# Fitting a nanobody to a charged helix and exposed loops

This site on an N-acetyltransferase from Corallincola poses a mixed chemical problem. A helix presents two arginines, positive and negative charges sit close together on nearby strands, and loops expose backbone groups that need hydrogen-bond partners once water is displaced. A binder has to accommodate them all with one surface.

Target sequence: MGTLCCSTRINYHPVNEQHLHALVALDSDPEVMRYINGGNPTPVQHYRERVLPRWQALAERASHLGFFVMEHQEDGRILGWVHNRPFVDAKGDETGELELGYRLFRCEWGQGYAKEAAAWVLNNSKQRKEASKLVAIAMPDNLASIAVMRHVGMSKEHSYTHATGVEVVKYSCQLD

Starting nanobody: EVQLVESGGGLVQAGGSLRLSCVASGITIGDYAIAWYRQPPGNERDWVATIDGDITRYADSVKGRFTVSRDNAKNTLYLQMNSLEPEDTATYYCWDVDLRIWGQGTLVTVSS

A model of the two together, with the target as the first chain:
């Protein structure tokens, strides 16, 4: 009952309270957070009271929006999460584009899970026909993240200063 | 309820200084990346500065003139603006990067 959608190896679950300890554990790894500036460890209570409700509210806007926990089909282990959310540009405004993001436990890297989840988000976004583009951003030297973006057919648009003050590259693909 | 409230705006002469405040409620401000943005009259919003933990970053147009600081005891961020120029005239906002929450803004007018 916890699986609404899946891909080859992964079940995707809208994030909820039962995932809270996994989320905290994920963000406690400095290598996972290496390219995620603004990622001071978040206290568990802040996650429960502030972050999780805002993440859950995305699904109320549309069923394809939100943060989705990635569960491996064979053993039920949590791999990380993937999101589909409104993109916010350099001015802080929603553009009508969708933003792909993902974060995986370090021990799960190198297995193609991020690429699989990115493709899942892309396919769901295309079927909705509600936005023109799927976008992703990363620091320029985060080559692993950029490889995932390229794998699902994204091309570089431009660089800009993110609201965290760091330079990022924007990749996108059409959803029409 | 999480809120960010800016204050300290006003009219100031070119070359002058002004300190803006961003008071947070419902969060501990030091746990978040908080950005300052400004919107000049009739123009788009521009990024000004960000504080994230102990790291501060500034737009090129304000480097050396503006400083962001934090007072954890008051749950407040400050934007110290020195050597103000007429092009610094704008409504200034603070913005929680992760929660995507805007403050209401405070108007700064720099006269020549």

All structures and binding effects here are computed, and none has been tested by experiment. Residues are numbered sequentially along each chain, without an antibody numbering scheme.

At the start, the binder's framework residues Y37, E44, R45 and W102 meet the target's K91–D93 loop. Binder W47, T50, R57 and V97 surround a second loop, between target T161 and V166. In CDR3, the binder's third variable loop, L99 rests against target R54 on the helix, while R100 reaches the strands. Each variant is made from the running best and compared with it.

## The strands and the helix edge

The binder substitution R100→S is predicted to bind far worse than the start. Arginine forms a salt bridge with target E99, hydrogen-bonds to the backbone of P86 and lies against V88, while the serine variant yields no reliable model of the complex. Serine is probably too short to replace these contacts, which seem to outweigh any repulsion from nearby target R85.

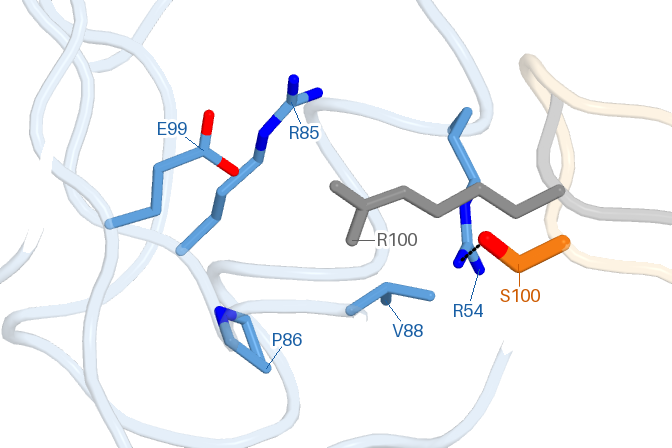
R100→S, with the old side chain in gray, the new one in orange and target R54, R85, P86, V88 and E99 in blue. In every panel, a dashed line is a polar contact in that particular model; some don't hold up in repeat predictions, and the text doesn't count them.

In CDR1, Y32→H underperforms in silico. Tyrosine only grazes target H46 and R50, whereas histidine settles against R50. Elsewhere, binder R57 loses its hydrogen bond to the backbone of target T164. Closer contact with the helix is apparently not enough by itself, and the start remains the running best.

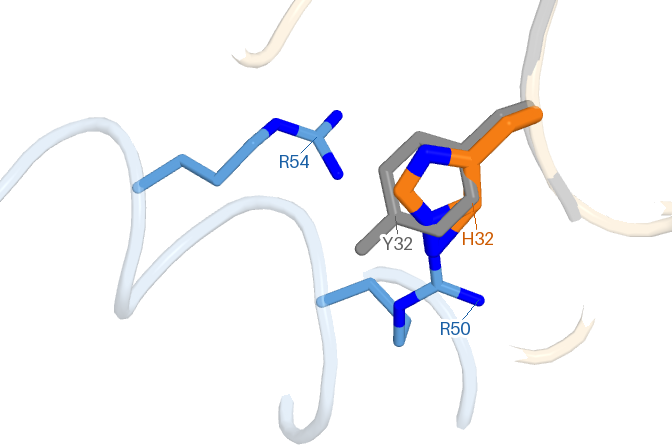
Y32→H beside target R50 and R54, with the old binder laid onto the new pose.

## CDR2 and the helix arginines

D52→G, in CDR2, is predicted to bind better and becomes the running best. Aspartate makes only a glancing contact with target N37, and glycine has no stable partner. The gains are remote: binder D96 forms a salt bridge with target R50 and binder L99 packs against the same arginine, although binder R57 loses its bond to T164. Removing the side chain may let the nanobody sit differently against the helix.

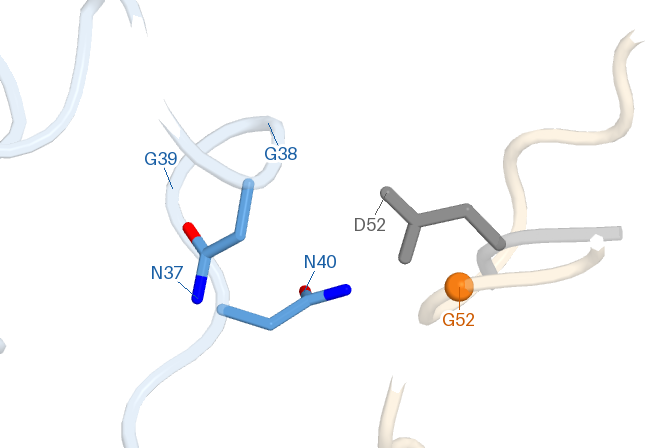
D52→G near target N37, G38, G39 and N40.

Together, Y32→D, I34→E and R57→S underperform by a wide margin in silico. In the running best, Y32 lies against target H46 and R50, I34 brushes R50, and R57 covers target G165 and V166. The variant cannot be placed with confidence. Acids might seem suited to a basic helix, but two large packing side chains disappear as well, and the effects cannot be separated.

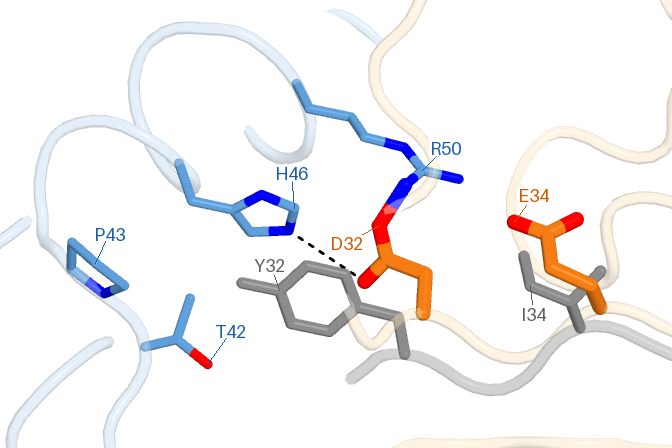
Y32→D and I34→E with target T42, P43, H46 and R50.

The CDR3 pair D96→S and I101→A is predicted to bind far worse. It removes the charge that pairs with target R50 and shortens a side chain that skims target R54, and no dependable pose emerges. The salt bridge looks like the greater loss, though that is an inference.

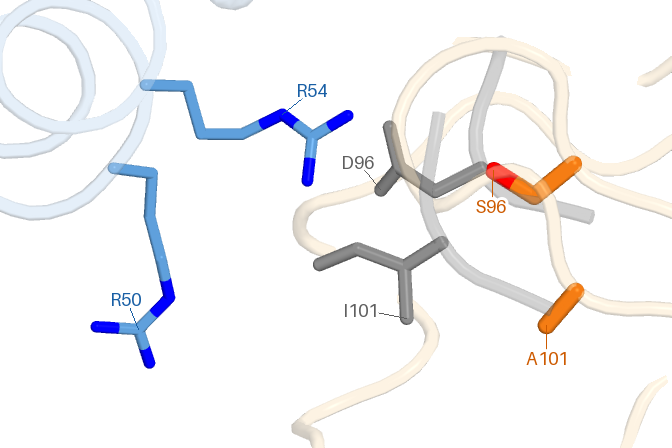
D96→S and I101→A beside target R50 and R54.

Combining D54→S with D96→S also underperforms severely in silico, again leaving the pose uncertain. Binder D54 has no lasting target contact to lose, so suspicion falls on the substitution shared with the previous variant, which takes an acidic partner from target R50.

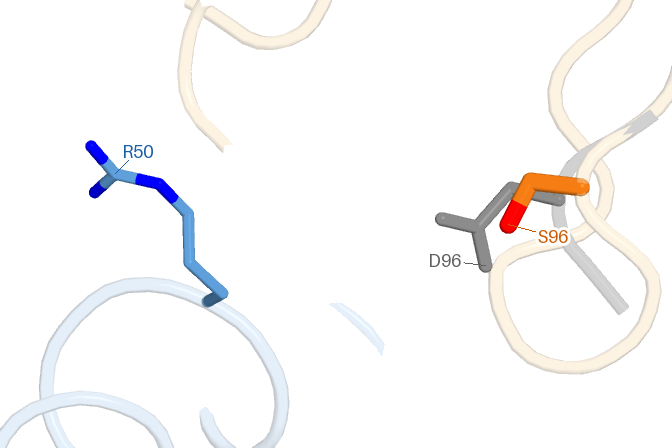
D96→S next to target R50.

R57→L alone is predicted to bind far worse. Arginine stretches across target G165 and V166, and with leucine there is no convincing model of the complex. Leucine can pack, but this position may need more reach or a polar tip.

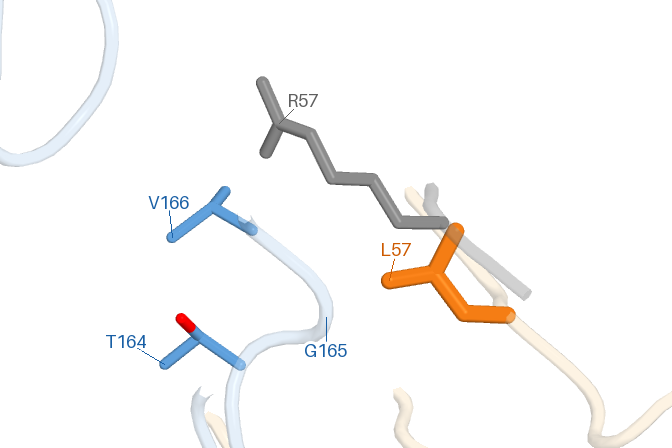
R57→L with target T164, G165 and V166.

T50→A, D54→S and D98→E together outperform the running best in silico, and all three are carried forward. Binder D98 has no stable contact, but glutamate, one carbon longer, hydrogen-bonds to target H46 and touches V51. Binder A50 keeps threonine's packing against target T164 but loses its hydrogen bond to the A163 backbone, which now bonds to binder W47. Binder position 54 stays out of contact. Either the added reach or the rearranged loop contacts could explain the gain.

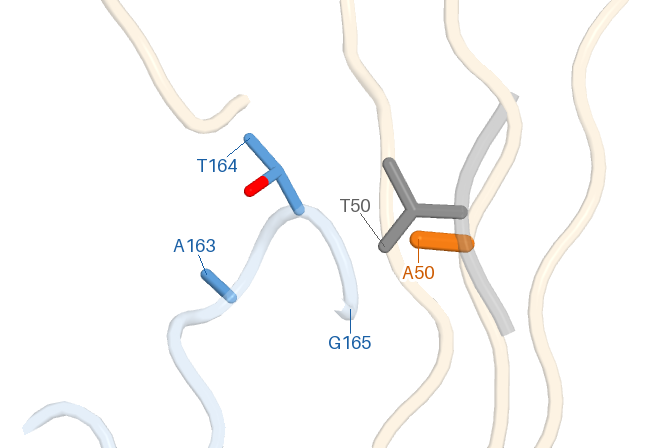
T50→A beside target A163, T164 and G165.

## CDR3 along the helix

With T28→D, T56→L and E98→D, predicted binding is about the same, so the running best stands. The shorter D98 gives up the hydrogen bond to target H46 and the contact with V51. Meanwhile binder D28 gains a backbone hydrogen bond to target R50, and position 56 remains off the interface. Loss and gain may cancel, or both may be small.

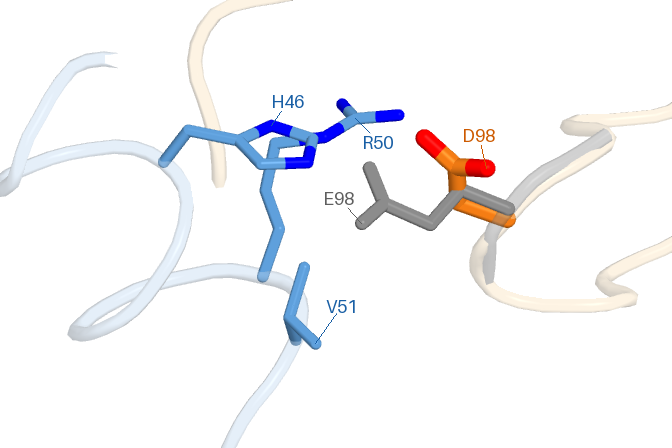
E98→D with target H46, R50 and V51.

A variant carrying G53→S, L99→V and R100→V underperforms heavily in silico. It has new contacts: binder S53 bonds to the backbone of target N37, V99 adds target V51 to leucine's partners R50 and R54, and both valines make backbone hydrogen bonds to R54. Binder W95 also meets target V88, G92 and A163. However, R100's links to target E99 and P86 vanish. As with serine at that position, their loss is the likely cost.

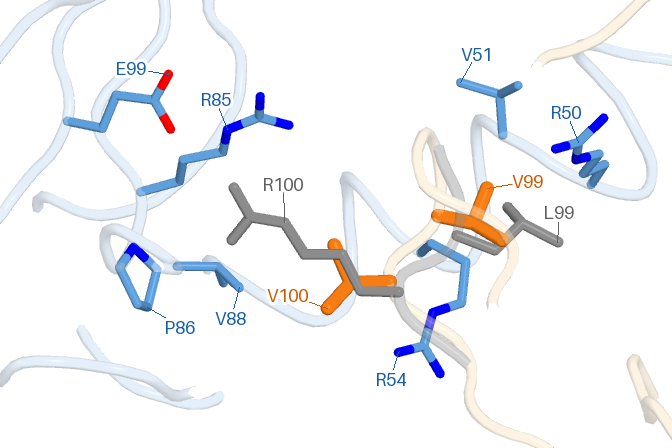
L99→V and R100→V among target R50, V51, R54, R85, P86, V88 and E99.

## Around the T164 loop

The pair A33→P and G52→D is predicted to bind better and becomes the running best. Proline sits against target T164, which alanine hardly reaches. The restored D52 lightly touches T164 too, and binder R57 regains its hydrogen bond to that residue's backbone. Proline may fill a gap and stiffen CDR1, while aspartate may help orient R57. Since removing D52 helped earlier, its value may depend on its neighbors, or proline may mask its cost.

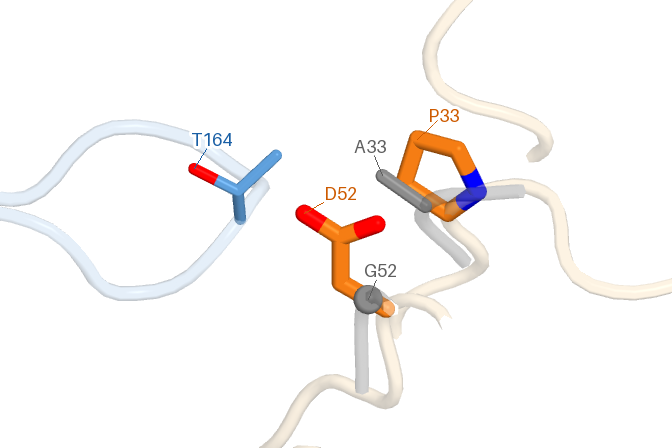
A33→P and G52→D around target T164.

Making P33→V, R57→H and D96→F at once gives far worse predicted binding. Valine still meets target T164, but histidine keeps only G165, losing V166 and the bond to T164. Phenylalanine finds no steady partner in place of the salt bridge to target R50. Binder E98, which in the running best engages both H46 and R50, loses both. A new bond from binder Y37 to the backbone of target A90 apparently cannot offset disruption at two patches.

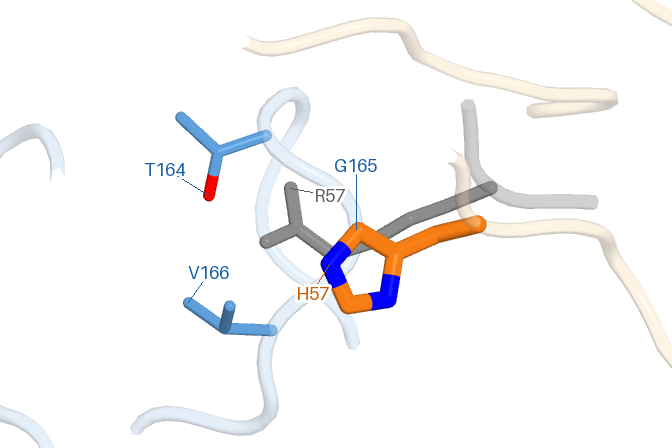
R57→H beside target T164, G165 and V166.

## CDR1 and CDR3 at target R50

T28→N, Y32→V and E98→D perform about level with the running best in silico and are not kept. Binder positions 28 and 98 leave the helix, V32 retains target H46 but not R50, and binder D96 loses its salt bridge. In exchange, binder V2 packs against R50, G26 makes a backbone hydrogen bond to it, and D31 meets target P43. The helix seems to accept more than one arrangement, even one without these salt bridges.

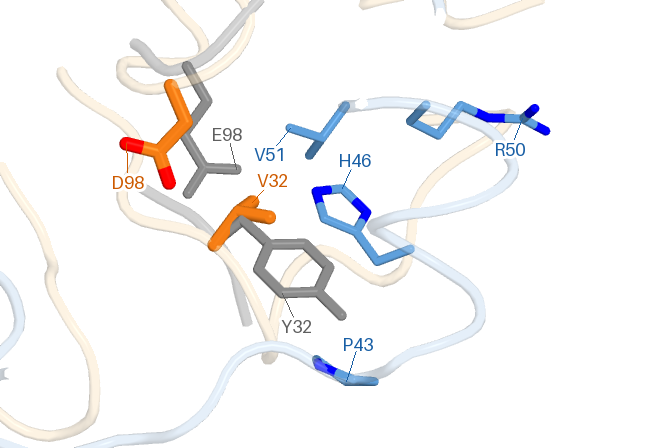
Y32→V and E98→D with target P43, H46, R50 and V51.

The combination of I27→F, L99→I and I101→P is predicted to bind worse. Binder F27 keeps target R50 and adds E49. I99 preserves leucine's packing but not its backbone hydrogen bond to target R54, and P101 loses contact with R54. Binder E98 trades H46 and R50 for a salt bridge with target R85, while binder W95 gains target A163. A looser hold on the helix plausibly outweighs the additions.

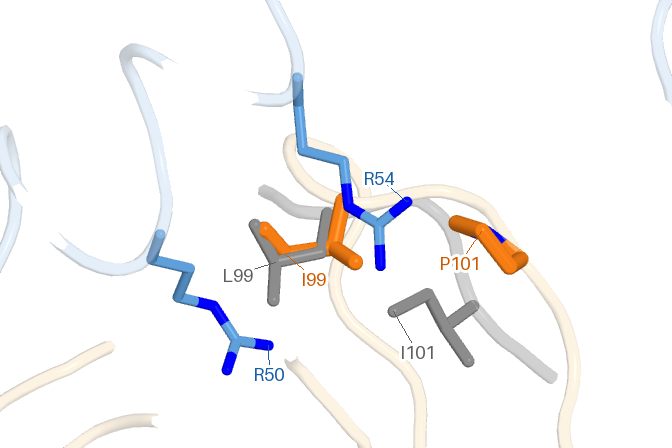
L99→I and I101→P beside target R50 and R54.

## The loop and the neighboring strands

On its own, P33→E underperforms in silico. Glutamate still lies against target T164, and binder Y37 gains a bond to the backbone of target A90, so the contacts do not explain the result. Lost rigidity or the cost of partly burying a charge might.

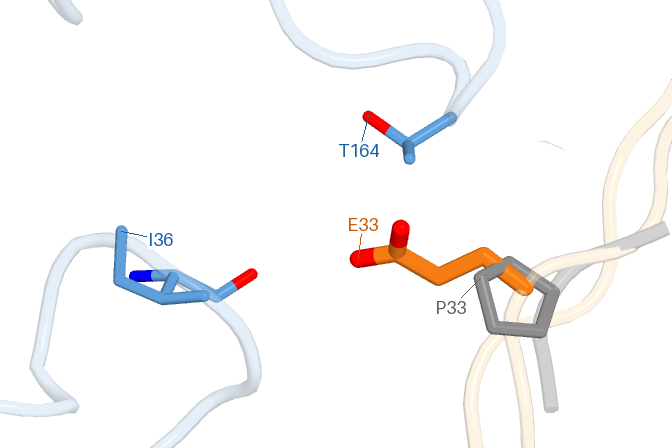
P33→E near target I36 and T164.

R100→L with I101→G is predicted to bind far worse. Leucine merely brushes target R54 and replaces none of arginine's contacts around the strands, while glycine drops isoleucine's packing against R54. Binder E98 also loses target H46 and R50, and binder L99 loses R50. This suggests that the two substituted positions help hold the rest of CDR3 in place.

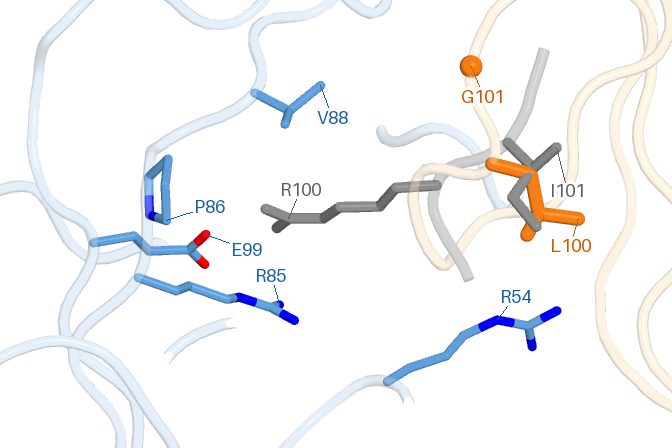
R100→L and I101→G with target R54, R85, P86, V88 and E99.

D52→G paired with R57→S underperforms in silico. Glycine gives up a light touch on target T164, and serine keeps G165 but loses V166 and the bond to the T164 backbone. Binder V97 picks up a contact with T164. Reduced reach at position 57 is a reasonable explanation, although this variant does not isolate it.

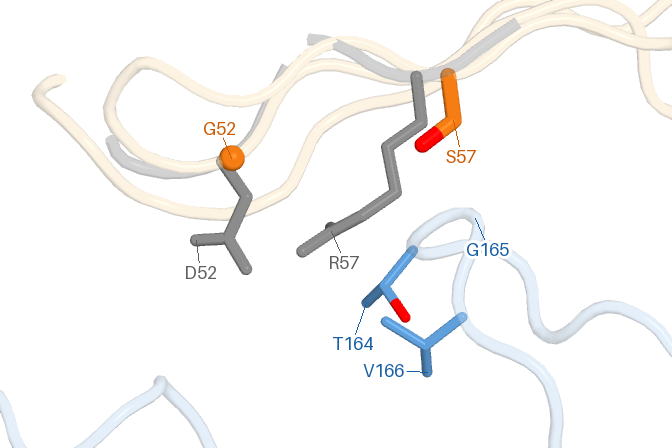
R57→S and D52→G beside target T164, G165 and V166.

## What the whole interface asks for

The best design overall is the one produced by A33→P and G52→D. It differs from the start by A33→P, T50→A, D54→S and D98→E, and is predicted to bind far better.

Final nanobody: EVQLVESGGGLVQAGGSLRLSCVASGITIGDYPIAWYRQPPGNERDWVAAIDGSITRYADSVKGRFTVSRDNAKNTLYLQMNSLEPEDTATYYCWDVELRIWGQGTLVTVSS

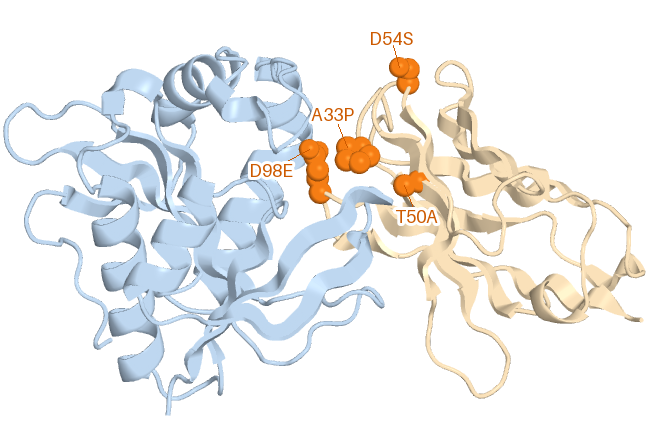
The final complex, with the target in pale blue, the binder in pale orange and side chains that differ from the start as orange spheres.

The predictions most clearly favor two binder arginines. R100 reaches target E99 and the P86 backbone, while R57 spans G165 and V166 and bonds to the T164 backbone. Every variant replacing either is predicted to bind worse, whether the replacement is polar or hydrophobic.

At the helix, the models favor acids at binder 96 and 98 facing target R50, with glutamate long enough to reach H46 too. Binder I27, Y32, L99 and I101 supply hydrophobic packing around the arginines. Position 98 tolerates aspartate in the combinations tried. D96 is safer kept, since every variant lacking it fares far worse in silico, although it is never changed alone.

Against target T164, the favored design uses compact, uncharged P33 and A50, and glutamate at 33 is best avoided. Binder W47 covers the same loop, while Y37, E44, R45 and W102 offer aromatic packing and complementary charges to target K91–D93, though no variant tests these framework positions. Across the site, the predictions favor adjusting the fit around the two arginines over trading either for new contacts elsewhere.